# Substitutions in a nanobody against a peptidoglycan binding-like domain

The target is a peptidoglycan binding-like domain-containing protein from the Parcubacteria group.

Target sequence: MDFFGDDVKKKSYETRLIPHEWREDIFRPGSANKDILSLQAALIIEGFYPPAGNSLNECPMSGNFGACTEKAVKAFQKKYGIMPQSGYVGEKTRSKLNELYKK

Starting nanobody, numbered sequentially: QVQLVESGGGVVQTGDSLMLSCTVSGHTSSINDDGWFRQTPRKQREFVAAILRMVNLIIYGNSVKGRFTVSRDNAKNMVYLRMNSLKPEDTAVYFCAVSTSDEGGPLKPERYDYWGQGTQVTVSS

Co-folded model of the target and the binder:
């Protein structure tokens, strides 16, 4: 008899934010909240979210594209040599994100 | 202070499953992250999995995605790593770790302030 399944209490966390494919610009009104949530997860993995000098209370992983996310995207763009360092997710930034996190 | 003790390591065969446990004790209310790392001789510690508690995010290393599952029991202050479909390259000393800050990236050992002593997992051909 296998004892692993009936004696272990498990609480699992959501893991479906990565891998992800970004197919549209992020910063437009009406962007999918999952695209922004997955972006924020990627920025956390990279170590850019929350931005330096901020906490997760100030910069929650909310799925809303705000100033914290903009700062973190700029840091991502700087790390990977993406120009301009706009703080928004256009084609070049999407391409790098997909290279790193689409599988 | 926080103290971590891993258990559940051992010798298994390729294809087997194994579950590691990490008992976390001491001042546990300040913990933000739980992590699992592994190390072979002459190599740096390799990231295996992490739970980022404040954002409910679980992250897996590329070499273990789809095979390993990390979880936590809040009531017991225990962290688990279920390892399925084990391969010889999974042979390593496995460490649990916790972080009390959100400085740095969660894949980096430097983020984690407290470490267990490790438990050996050996996967035979």
């Amino acid at each position: 008899m296998d004892f692993f399944g009936d004696d272990v209490k498990k609480k699992s966390y959501e893991t479906r934010l990565i891998p992800h494919e970004w197919r549209e610009d992020i910063f437009r009104p009406g962007s999918a909240n999952k695209d922004i949530l997955s972006l924020q997860a990627a920025l956390i993995i990279e170590g850019f979210y929350p931005p330096a000098g901020n906490s997760l209370n100030e910069c929650p992983m909310s799925g809303n594209f705000g100033a914290c996310t903009e700062k973190a995207v700029k840091a991502f763009q700087k790390k990977y040599g993406i120009m301009p360092q706009s703080g928004y997710v256009g084609e070049k930034t999407r391409s790098k994100l997909n290279e790193l996190y689409k599988k | 202070q926080v103290q971590l003790v891993e258990s559940g390591g051992g010798v298994v065969q390729t294809g087997d499953s194994l579950m590691l446990s990490c008992t976390v004790s001491g001042h546990t209310s300040s913990i933000n992250d739980d992590g699992w790392f592994r190390q072979t001789p002459r190599k740096q510690r390799e990231f295996v999995a992490a739970i980022l508690r404040m954002v409910n995010l679980i992250i897996y290393g590329n070499s273990v995605k789809g095979r390993f599952t990390v979880s936590r029991d809040n009531a017991k202050n225990m962290v688990y790593l279920r390892m399925n479909s084990l391969k010889p390259e999974d042979t390593a000393v496995y460490f649990c770790a916790v972080s009390t800050s959100d400085e740095g990236g969660p894949l980096k050992p430097e983020r984690y302030d407290y470490w267990g002593q490790g438990t050996q997992v050996t996967v035979s051909s």

All structures and effects on binding described here are computed, not measured.

## Step 1

Problem: What does N56->R/I58->T in the nanobody's CDR2 do?

Solution: Predicted affinity is essentially unchanged, and the parent stays. Both positions lose their packing against target Y13, and position 58 also leaves target T15 and E14. The pose shifts, but the contacts do not explain why these losses are tolerated.

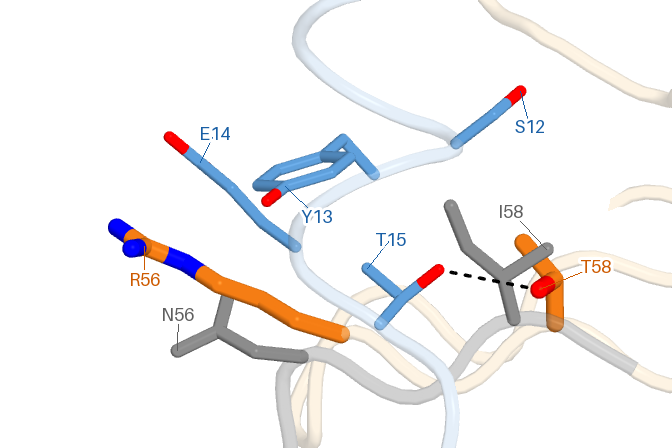
N56->R/I58->T, with old side chains gray, new ones orange, and target S12, Y13, E14 and T15 blue. The close-ups each come from a single predicted structure, whose polar contacts are dashed; the text follows the consensus of the predictions, so the two can differ.

## Step 2

Problem: How does L57->K/G104->H, spanning CDR2 and CDR3, fare?

Solution: Predicted affinity decreases sharply, leaving no reliable pose. The parent's L57 rests on target A41, in a helix, while G104 grazes target G47. Burying lysine's charge may be costly, though histidine could also contribute.

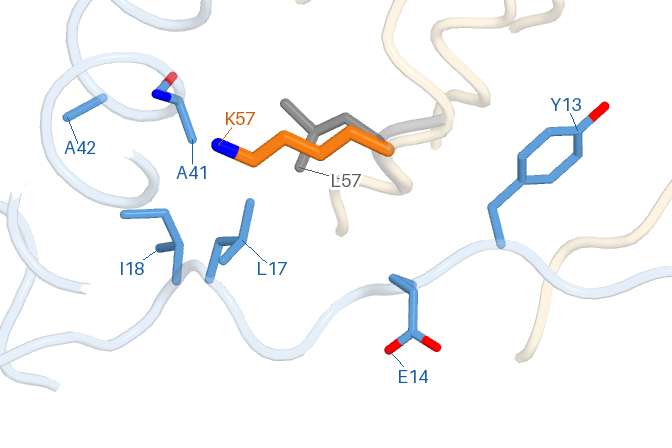
L57->K, overlaid on the parent's pose, near target L17 and A41.

## Step 3

Problem: What follows from the aromatic CDR2 pair N56->Y/L57->F?

Solution: This is a poorer predicted binder, with an uncertain pose. The original residues lie against target Y13 and A41, respectively, where rings may be too bulky.

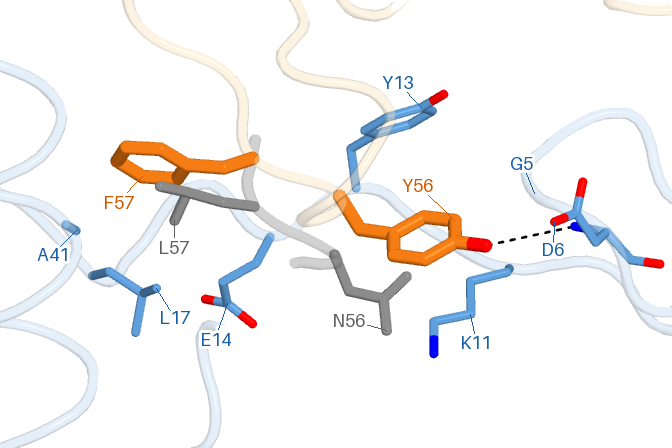
N56->Y/L57->F near target Y13, E14, L17 and A41.

## Step 4

Problem: Does swapping isomers through I59->L/L107->I matter?

Solution: The pair is predicted to destabilize the complex. In the parent, these CDR2 and CDR3 residues both meet the target's helical I45; the variant cannot be placed reliably. Hydrophobicity is preserved, so branching probably matters at one or both positions.

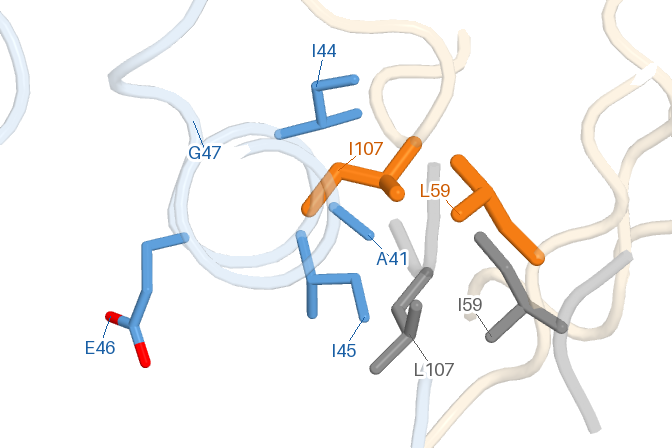
I59->L/L107->I near target I44, I45 and E46.

## Step 5

Problem: What happens with I59->V/E103->G/G104->R?

Solution: Predicted affinity increases, and this becomes the parent. In CDR2, V59 still meets target I45. In CDR3, G103 skims target I44, whereas glutamate had no lasting partner. Where glycine only grazed target G47, R104 lies along target G47 and P50 and hydrogen-bonds to the target backbone at P50 and N54.

As the pose shifts, binder G105 gains a backbone hydrogen bond with target I44, and framework M19 leaves target F4. Arginine's reach and hydrogen-bond donors plausibly suit the target loop's carbonyls, but its contribution is not isolated.

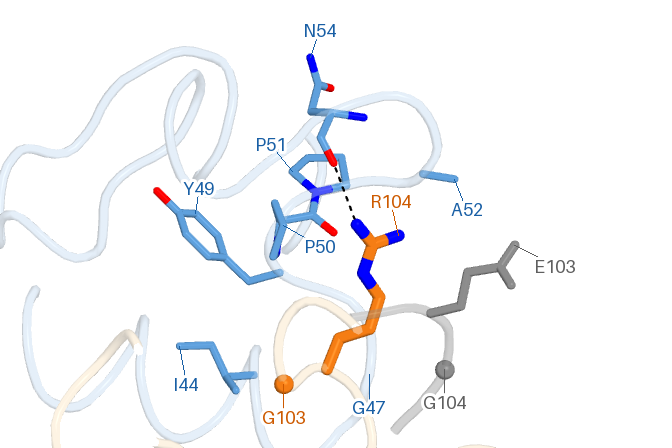
E103->G/G104->R near target I44, G47, P50 and N54, with the old binder overlaid on the new pose.

## Step 6

Problem: How does CDR2 respond to M54->F/L57->W?

Solution: Predicted affinity decreases steeply, and no dependable pose emerges. The parent's M54 contacts target L56, and its L57 contacts target L17 and A41. Large, rigid rings may fit these spots less well than aliphatic chains.

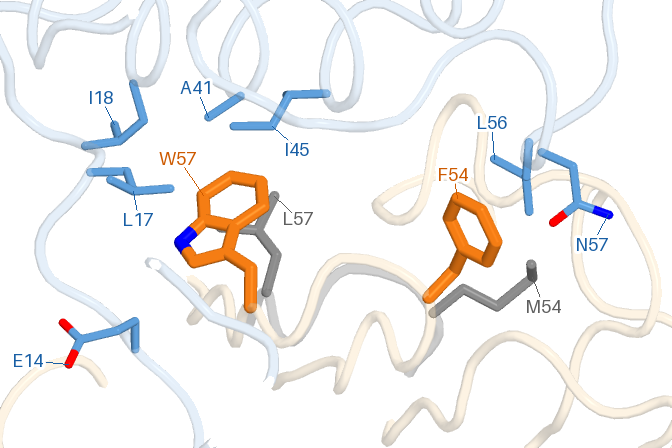
M54->F/L57->W near target L17, A41 and L56.

## Step 7

Problem: What does D102->M alone do in CDR3?

Solution: It gives a poorer predicted binder. Aspartate sits against target P50 and L56, whereas methionine only brushes L56. The pose moves, binder I58 leaves target Y13, and R104 loses its hydrogen bond to target N54. The shorter side chain may help seat CDR3.

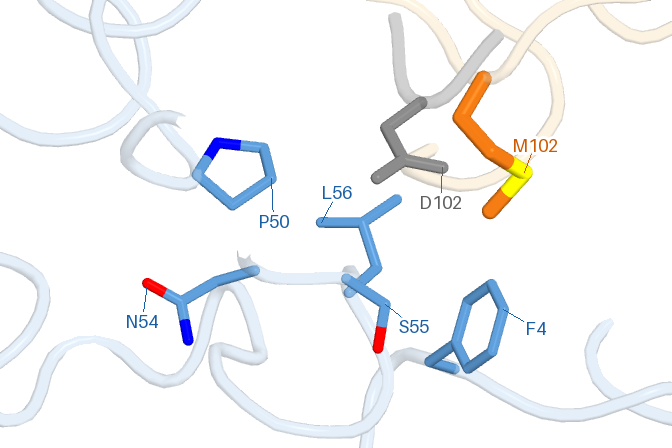
D102->M near target P50, N54 and L56.

## Step 8

Problem: What comes of the smaller side chains in I58->S/R104->A?

Solution: They are predicted to destabilize the complex greatly, and its arrangement becomes uncertain. Serine offers little nonpolar surface to target Y13, and alanine cannot reproduce arginine's hydrogen bonds to target P50 and N54. Either could be responsible.

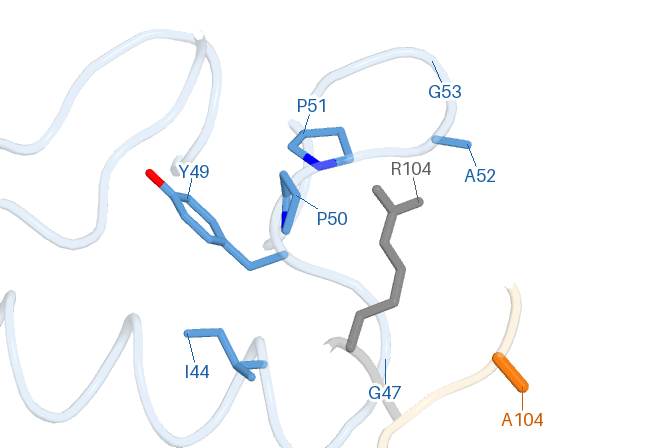
R104->A, overlaid on the parent's pose, near target G47 and P50.

## Step 9

Problem: How does I58->L/L107->R compare with the parent?

Solution: It is a better predicted binder and is carried forward. In CDR2, L58 keeps target Y13 and adds T15. In CDR3, R107 retains leucine's contact with target I45, adding a salt bridge to target E46 and a hydrogen bond to target Y101. Its nonpolar stem and charged tip appear to suit this mixed helical surface, although either substitution could supply the gain.

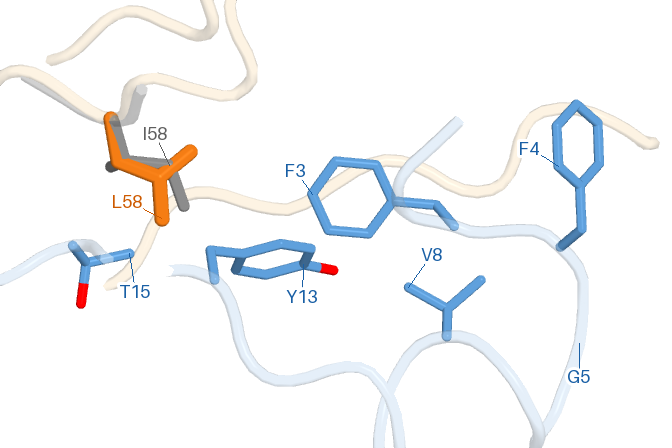
I58->L near target Y13 and T15.

## Step 10

Problem: What is the effect of V55->A/R104->Y/G105->S?

Solution: A large decrease in predicted affinity follows, without a trustworthy pose. Alanine probably underfills the patch of target I44, L56 and M61 that CDR2's V55 covers. Tyrosine replaces the arginine bonded to target P50 and N54, and serine may disturb G105's backbone bond to target I44.

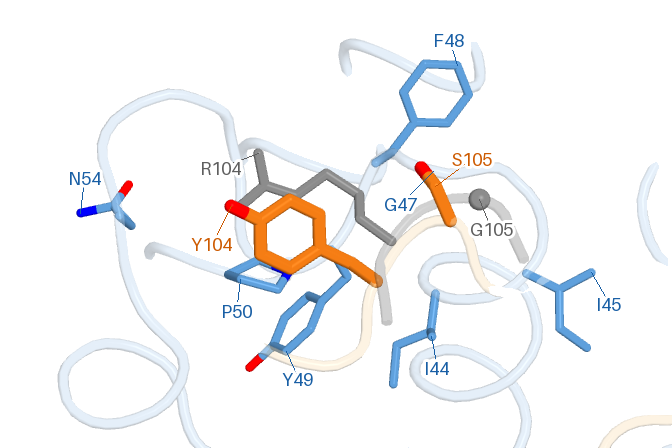
R104->Y/G105->S near target I44, G47, P50 and N54.

## Step 11

Problem: Where does L58->H/R104->Y lead?

Solution: The result is a much poorer predicted binder. In a shifted pose, H58 loses leucine's hold on target Y13 and T15. Y104 preserves the packing and the hydrogen bond to target N54, but not the bond to target P50. One hydroxyl may not replace arginine's several donors, though histidine may share the blame.

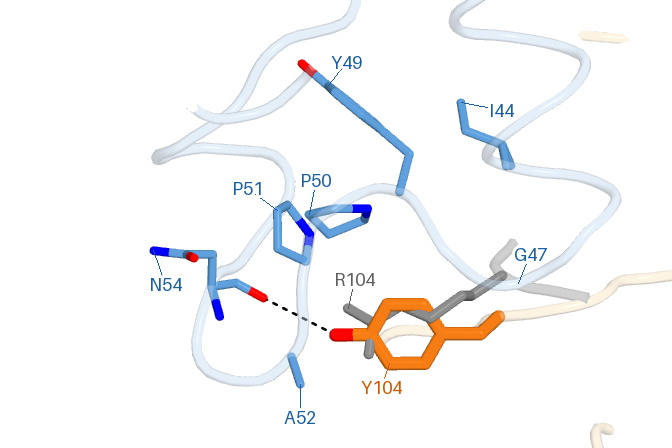
R104->Y near target G47, P50 and N54.

## Step 12

Problem: What does V55->I/D102->L/G105->P bring?

Solution: Predicted affinity decreases greatly, and the pose is unresolved. Proline lacks an amide hydrogen and restricts the backbone, possibly breaking G105's bond to target I44. Isoleucine could crowd valine's site at target I44, L56 and M61, and leucine could upset aspartate's fit against target P50.

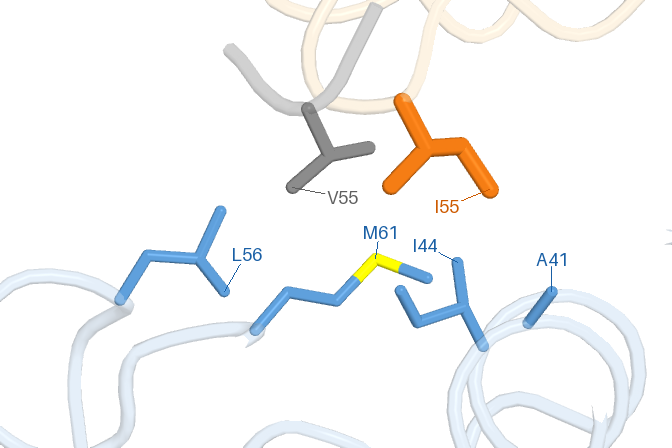
V55->I near target A41, I44, L56 and M61.

## Step 13

Problem: How does L57->R/R107->N affect the complex?

Solution: It is predicted to destabilize it severely, with no convincing placement. Arginine brings charge to leucine's nonpolar site at target L17 and A41. Asparagine cannot keep the salt bridge to target E46 and may not reach target Y101.

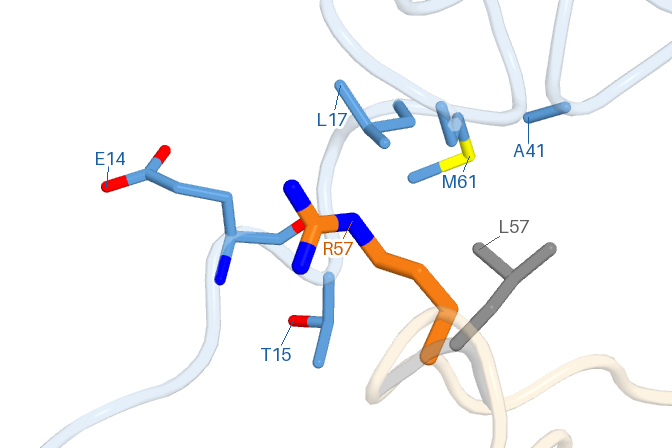
L57->R, overlaid on the parent's pose, near target L17, A41 and M61.

## Step 14

Problem: What about L57->I by itself?

Solution: Predicted affinity decreases. Isoleucine keeps target L17 and A41 and adds M61, but the pose shifts: binder L58 leaves target T15, and R107 loses its bonds to target E46 and Y101. Branching nearer the backbone seems to gain a local contact at the expense of others.

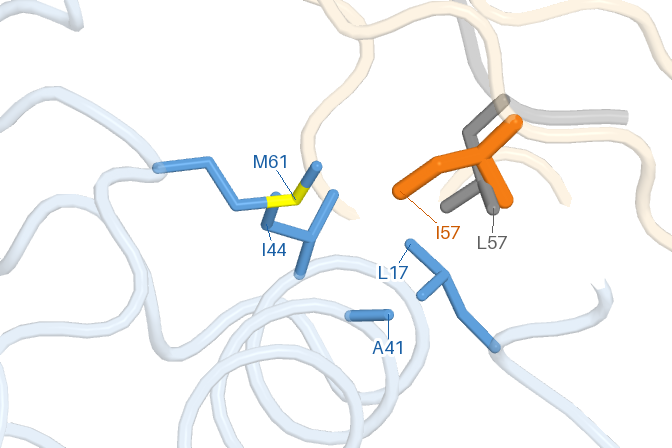
L57->I near target L17, A41, I44 and M61.

## Step 15

Problem: Does D33->N in CDR1 make a difference?

Solution: It is predicted to stabilize the complex and is kept. The pose shifts, yet neither residue consistently touches the target, so direct contacts offer no explanation. Removing a negative charge might act indirectly on the binding loops.

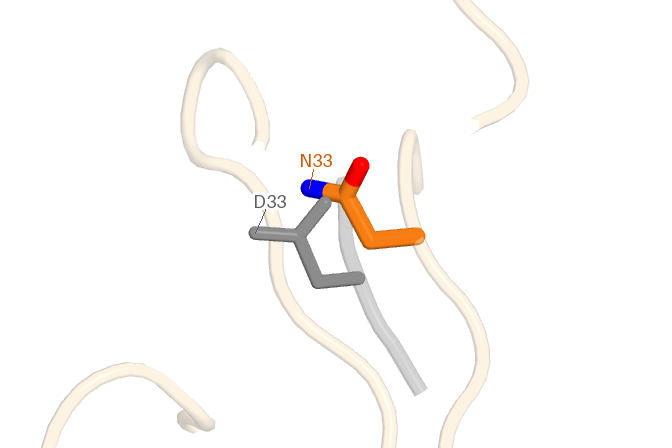
D33->N, with no target residue close enough to draw.

## Step 16

Problem: What results from L57->I/P106->I?

Solution: This is a far poorer predicted binder, lacking a credible pose. The parent's L57 meets target L17, A41 and I45, and its P106 also meets target I45. L57->I was unfavorable alone in an earlier parent, and losing proline may additionally loosen CDR3.

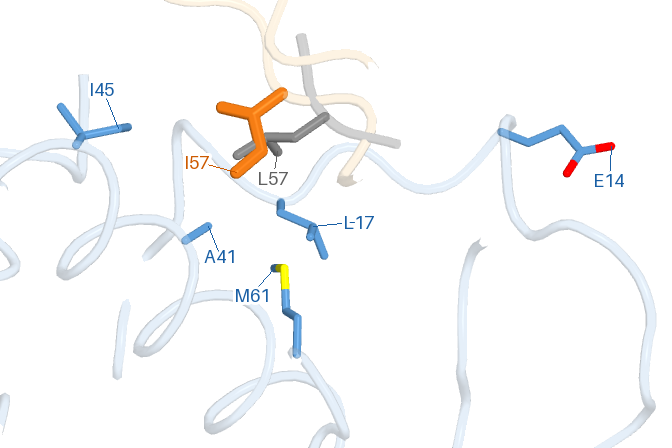
L57->I near target L17, A41, I45 and M61.

## What this target wants

The best design comes from step 15 and is a far better predicted binder than the start. It carries D33->N/I58->L/I59->V/E103->G/G104->R/L107->R.

Final sequence: QVQLVESGGGVVQTGDSLMLSCTVSGHTSSINNDGWFRQTPRKQREFVAAILRMVNLLVYGNSVKGRFTVSRDNAKNMVYLRMNSLKPEDTAVYFCAVSTSDGRGPRKPERYDYWGQGTQVTVSS

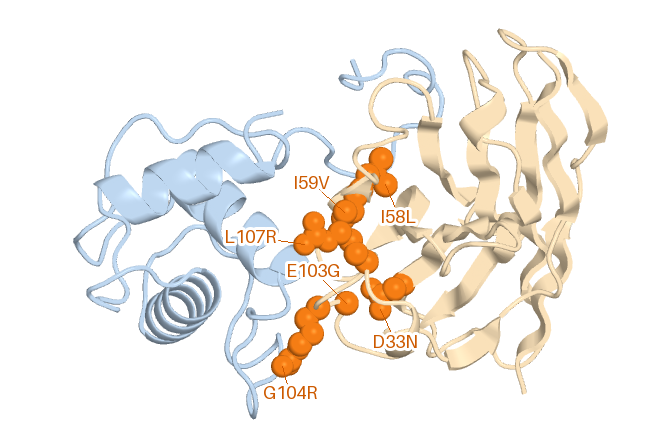
The final complex, with the target pale blue, the binder pale orange and side chains that differ from the start as orange spheres.

In CDR2, the predictions favor closely fitted aliphatic side chains: M54 and V55 around target L56, leucine at 57 against target L17, A41 and I45, L58 on target Y13 and T15, and V59 on target I45.

In CDR3, they favor arginine at 104 for the target backbone at P50 and N54, and at 107 for target E46 and Y101. They also favor keeping the short D102 beside target P50, and G105 and P106 against target I44 and I45. In CDR1, neutral asparagine is preferred to aspartate at 33.

The predictions argue against isoleucine at binder position 57 and methionine at 102. Less certainly, since the evidence comes from combined substitutions, they discourage positive charge or aromatic rings at 57, resizing V55, and replacing any of the final binder's residues from R104 to R107.